The target was AF_1993, an uncharacterized protein from Archaeoglobus fulgidus.

Target sequence: NYYYEANYDKELVAYDEGVFNDRVHFTSELLGPGTYRIIAGGTGIVEDIEIIDRSGNVVAKHEDTTNLLYGSSNSFVVRVNYAPPNPGEEYEATIEIYRYVEK

Its site combined a beta strand available for backbone pairing with a tyrosine-rich helical patch near the N-terminus. The binder was a 93-residue minibinder.

Starting sequence: SRVRIVIKITADSPEEAYRLLEEILRFALELARKLGIFATYHIKDEDGRFEIEIWVEAEDPEVAEEFAKRLEQLAREIADQMGVKVEITIEVE

Predicted starting complex, target first:
């Protein structure tokens, strides 16, 4: 983790937040090749982070992390799926996506 | 055809682990570009112990296997030079 912070600049390429009471997802714009930090947060449940290729296929699915260091040699879309912690409960959902660029 | 390569890096210091990780990624992306295939990766950093999962998708299974073999060879060569321990698992789907 420290290596990327020490040796690369970090550029915020996507941010969103909202308050919800039902299942929702955030979907990024098409992201170019590179290495990204994807941080899903808030007070709800982050069910998964999906990586979607240019054709709309889910090519990776991460259910065990909300802070993902992910990259690709091709373009992709990030989709994060959220759920309320309890049925109908109001919750906050956030997404931050950074791209690492060489200094 | 899809191949999954898992590389677990164990080093005496986080700096050594990060250096090996960067070399592996740089090579993997360059090799993917040369072979005309898509490569994606997920990096886990657990207190100086790194694990990288790399997936490659190719229509020709021989190309995906070539990627995995060359990546494994490079990772082991650099790890030996650095005195860093690696554990590499390759799965074909």

In the starting design, the binder's second strand and the loop before it ran alongside the target, with Ala39, Tyr41 and Ile43 making backbone hydrogen bonds to target Ser73, Gly71 and Leu69. The binder's first helix reached target Tyr3 and Tyr8. All structures and binding effects described here were computed, not measured. Each variant was compared with the reference, meaning the best design up to that point.

## Variant 1: Tyr41 to Thr

The first swap changed tyrosine 41 to threonine in the binder's second strand. Besides pairing with target Gly71, the tyrosine had hydrogen-bonded to Thr35 and rested against Thr35, Gly71 and Ser72. The variant underperformed badly in silico and was dropped. No reliable binding arrangement emerged, which suggested that a strand-friendly residue could not hold this position without the ring's contacts.

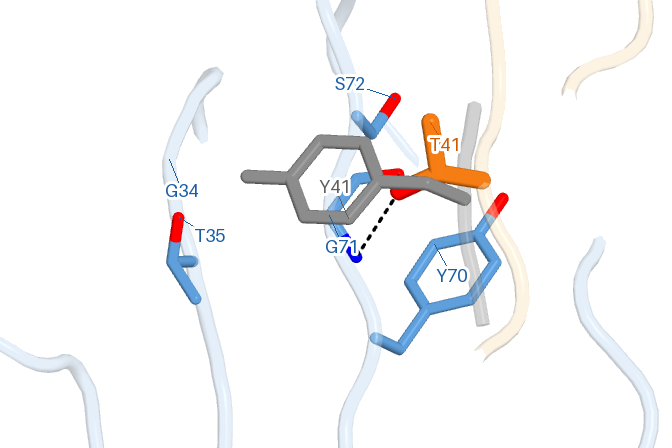
Binder tyrosine 41 (gray) to threonine (orange), with target Thr35, Gly71, Ser72 and their neighbors in blue. Each close-up shows one of several predicted models, with close polar atoms joined by dashes; the discussion ignores those that don't recur across predictions.

## Variant 2: Tyr18 to Val

In the binder's first helix, tyrosine 18 to valine replaced a ring that had leaned on target Tyr3. Predicted binding was essentially unchanged, and the reference stayed. Valine still touched Tyr3, while binder Pro14 and Glu15 gained contacts with that residue and Leu21 met target Tyr4. These additions may have offset the smaller side chain.

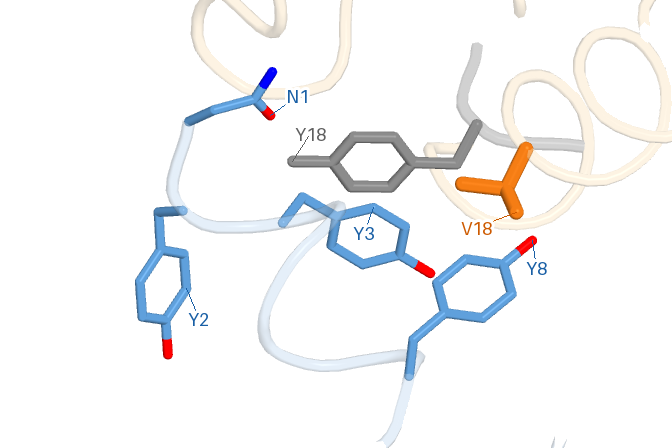
Binder tyrosine 18 to valine, near target Tyr3 and Tyr8.

## Variant 3: Tyr18 to Phe

Tyrosine 18 to phenylalanine removed only the hydroxyl from the binder ring beside target Tyr3. This swap was expected to help and was carried forward. Phenylalanine contacted target Tyr3, Tyr4, Asn7 and Tyr8, and binder Pro14 also reached Tyr3. Without a polar tip to accommodate, the ring probably settled more fully into the patch.

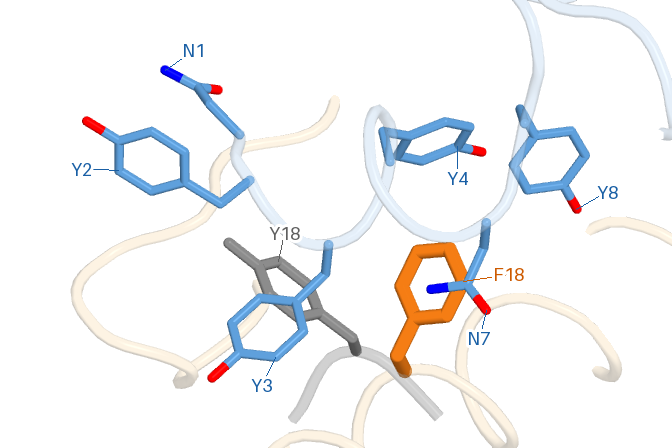
Binder tyrosine 18 to phenylalanine, among target Tyr3, Tyr4, Asn7 and Tyr8.

## Variant 4: Ala32 to Asn

Farther along the same helix, alanine 32 to asparagine enlarged a residue that had only grazed target Ser73. The change was expected to hurt severely and was not kept. Asparagine pressed against Ser73 and hydrogen-bonded to it, but binder Ala39 lost a hydrogen bond to that serine, and Tyr41 lost its packing against target Thr35. The new bond may have come at the cost of the neighboring strand's fit.

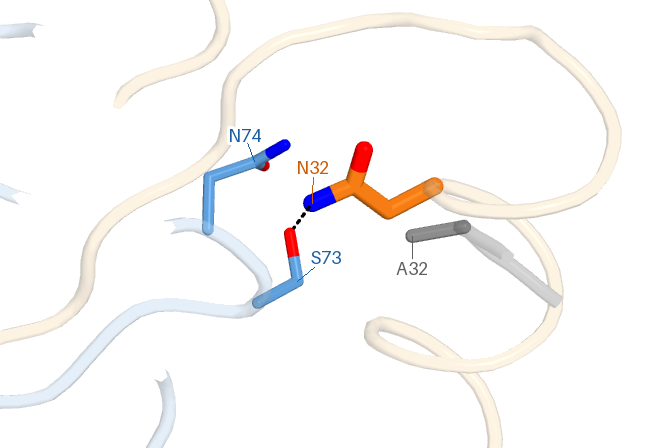
Binder alanine 32 to asparagine, beside target Ser73 and Asn74.

## Variant 5: Asp45 to Thr

Aspartate 45 to threonine altered the loop after the binder's second strand, where the aspartate had touched target Asn1. The variant outperformed the reference in silico and replaced it. Threonine lay against target Tyr3; elsewhere, binder Phe38 met target Asp53 and Phe18 lost touch with target Tyr8. A neutral side chain bearing a methyl group plausibly suited the aromatic surface better than a carboxylate.

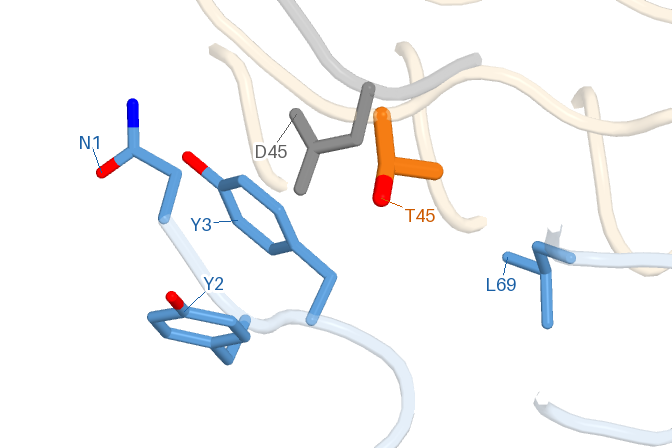
Binder aspartate 45 to threonine, near target Asn1 and Tyr3.

## Variant 6: Thr40 to Arg

On the pairing strand, threonine 40 to arginine replaced a binder residue that had hydrogen-bonded to target Tyr70 and touched Tyr70 and Ser72. The swap was expected to help, and it joined the reference. Arginine kept the Tyr70 bond and extended to target Val59, contacting it and bonding to its backbone. That reach apparently outweighed the loss of binder Arg2's bond to the same backbone and of contacts made by binder Leu29 and Phe38.

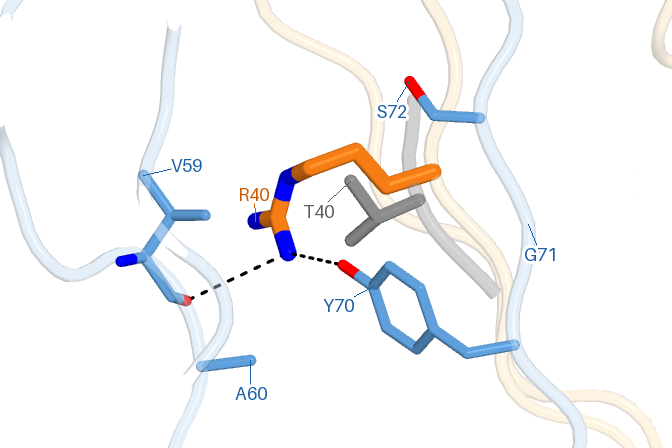
Binder threonine 40 to arginine, with target Val59, Tyr70 and Ser72.

## Variant 7: His42 to Gln

Histidine 42 to glutamine changed a binder strand residue that had sat against target His62 and Leu68. The computed result was about even, so histidine stayed. Glutamine retained the Leu68 contact and hydrogen-bonded to His62, perhaps a fair trade for the ring's packing.

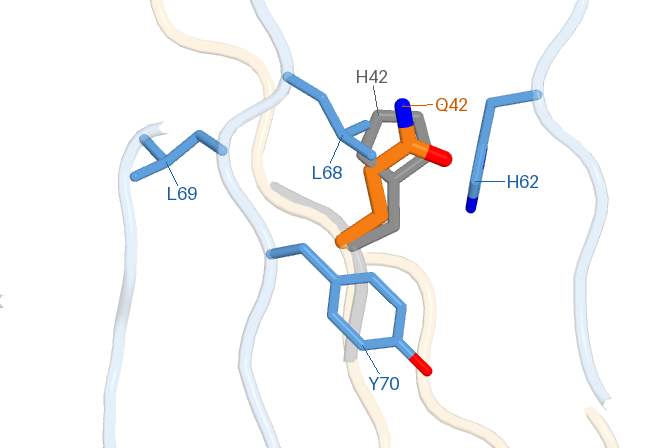
Binder histidine 42 to glutamine, beside target His62 and Leu68.

## Variant 8: Tyr41 to Lys

Tyrosine 41 to lysine put a flexible, charged chain into the pairing strand. In the reference, the binder's tyrosine had bonded to the backbone of target Gly34, in addition to its contacts with Thr35, Gly71 and Ser72. This variant underperformed by a wide margin in silico and was set aside. As with threonine, the binder could not be placed with confidence, suggesting that length was no substitute for the ring and its hydroxyl.

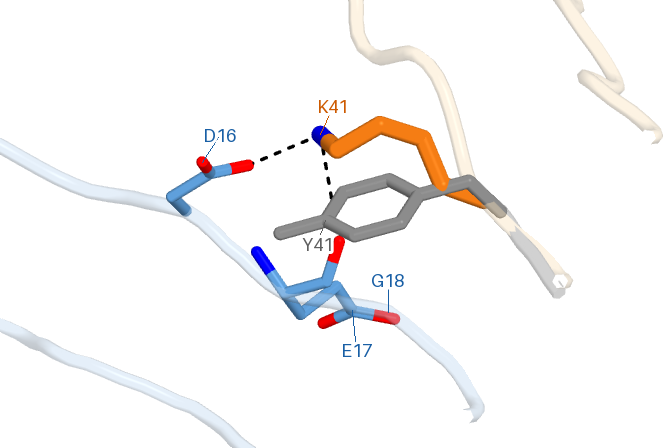
Binder tyrosine 41 to lysine, with the old binder laid onto the new pose and target Asp16, Glu17 and Gly18 drawn.

## Variant 9: His42 to Arg

Histidine 42 to arginine lengthened the binder side chain that had rested on target His62 and Leu68. It outperformed in silico and became the reference. Arginine touched Leu68, hydrogen-bonded to His62 and formed a salt bridge with target Asp64. Glutamine had made the first two contacts without a gain, so the charge pair was the likely source of the benefit.

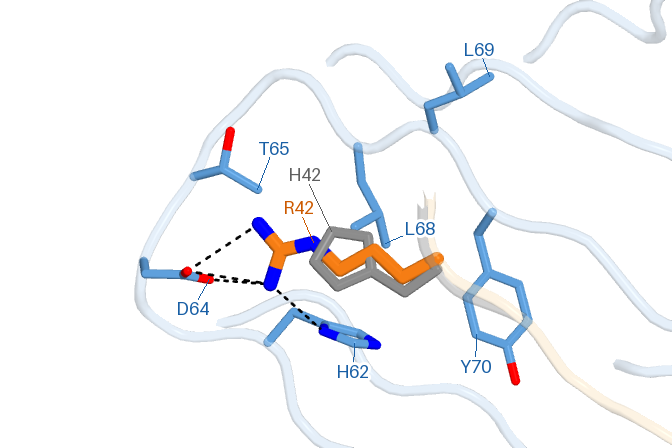
Binder histidine 42 to arginine, with target His62, Asp64 and Leu68.

## Variant 10: Pro14 to Tyr

Early in the binder's first helix, proline 14 to tyrosine replaced a compact contact with target Tyr3. The swap was expected to hurt, and proline was retained. The new ring touched Tyr3, but binder Phe18 and Phe50 no longer did, and Tyr41 lost its bond to target Gly34. The extra bulk may have displaced its neighbors, at a cost that new contacts from binder Arg2 and Thr45 did not repay.

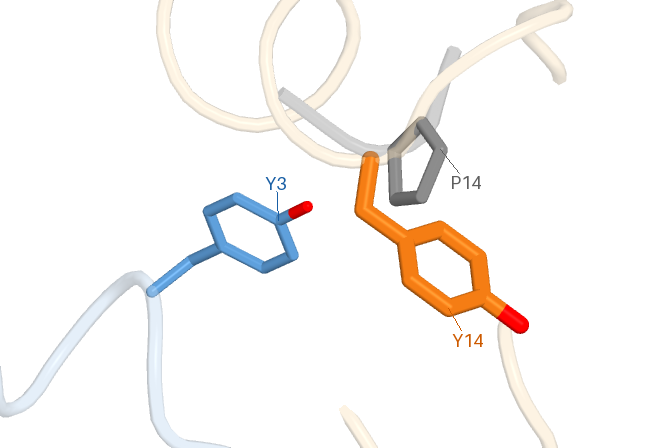
Binder proline 14 to tyrosine, next to target Tyr3.

## Variant 11: Arg42 to Val

Arginine 42 to valine shortened the binder residue that had engaged target His62, Asp64 and Leu68. The variant underperformed in silico, leaving arginine in place. Valine reached only Leu68, while binder Arg40 shifted its contacts and Tyr41 lost its bond to target Gly34. The result fitted the idea that arginine's polar reach mattered here.

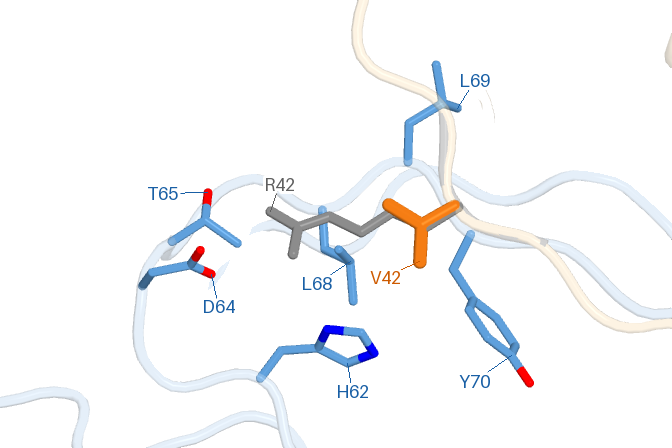
Binder arginine 42 to valine, with target His62, Asp64 and Leu68.

## Variant 12: Phe18 to Ile

Phenylalanine 18 to isoleucine exchanged the binder ring that had spanned target Tyr3, Tyr4 and Asn7 for a branched chain. This was expected to hurt greatly and was not adopted. Isoleucine touched only Tyr3, and binder Ile43 lost its contact with target Tyr4, despite gains elsewhere. A flat, nonpolar ring probably covered the patch best. Valine had matched tyrosine in an earlier background, however, so the contacts did not fully explain the size of the drop.

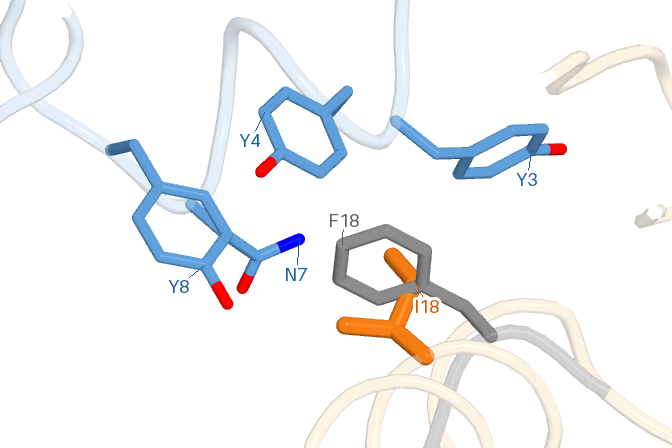
Binder phenylalanine 18 to isoleucine, among target Tyr3, Tyr4, Asn7 and Tyr8.

## Variant 13: Trp55 to Phe

In the binder's third strand, tryptophan 55 to phenylalanine trimmed a ring that had just brushed target His62 and Tyr70. The prediction hardly moved, and tryptophan stayed. Phenylalanine made no lasting target contact, consistent with a peripheral role for this position.

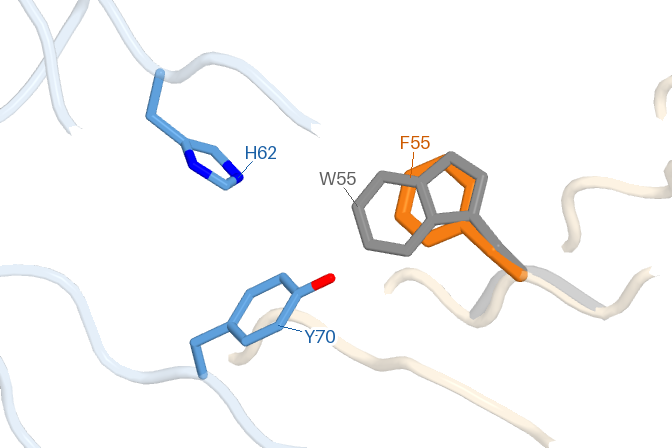
Binder tryptophan 55 to phenylalanine, with target His62 and Tyr70.

## Variant 14: Thr45 to Ile

Threonine 45 to isoleucine made the binder loop residue against target Tyr3 larger and more hydrophobic. It ran level with the reference in silico and was not carried forward. Isoleucine touched target Asn1, Tyr3 and Tyr4 and bonded to Asn1 through its own backbone, while binder Lys44 gained a salt bridge with target Asp64. Why these added contacts brought no predicted gain was unclear.

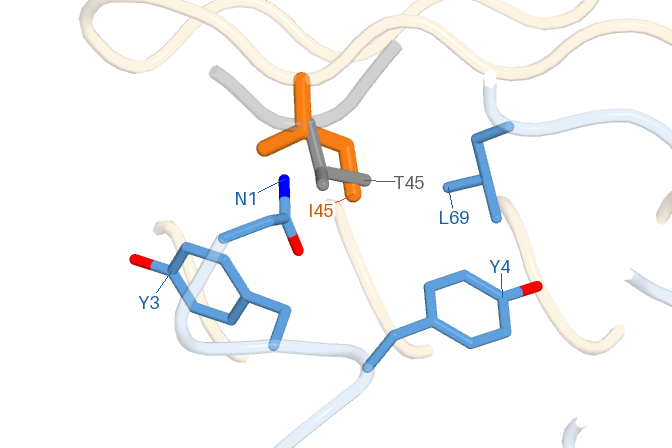
Binder threonine 45 to isoleucine, near target Asn1, Tyr3 and Tyr4.

## The resulting design and the target's preferences

The best design was variant 9, which far outperformed the start in silico and had a confidently predicted interface. It combined tyrosine 18 to phenylalanine, aspartate 45 to threonine, threonine 40 to arginine and histidine 42 to arginine.

Final sequence: SRVRIVIKITADSPEEAFRLLEEILRFALELARKLGIFARYRIKTEDGRFEIEIWVEAEDPEVAEEFAKRLEQLAREIADQMGVKVEITIEVE

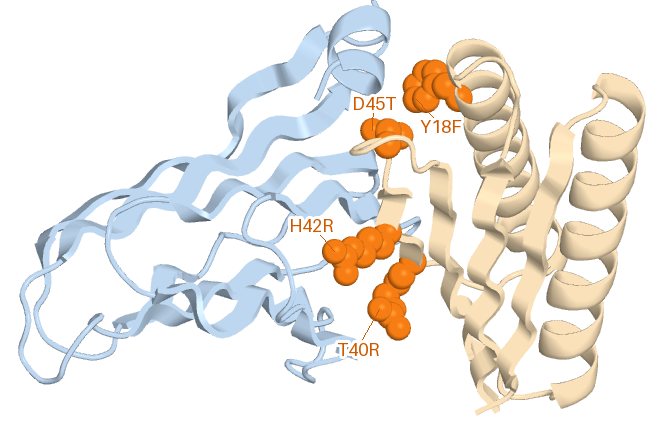
The final complex, with the target in pale blue, the binder in pale orange and the side chains that differ from the start as orange spheres.

The predictions favored a binder strand paired with target Leu69 through Ser73, with tyrosine at binder position 41 to meet target Gly34 and Thr35. On either side they favored arginine, reaching target Val59 and Tyr70 from position 40 and target His62 and Asp64 from position 42. At the target's tyrosine patch, they preferred phenylalanine at binder position 18, compact proline at 14, and an uncharged residue such as threonine or isoleucine at 45.

They argued most strongly against threonine or lysine at binder position 41, isoleucine at 18 and asparagine in place of the small Ala32, and less strongly against tyrosine at 14 or valine at 42. Added contacts did not reliably improve predicted binding, so each was best weighed against what the rest of the interface gave up.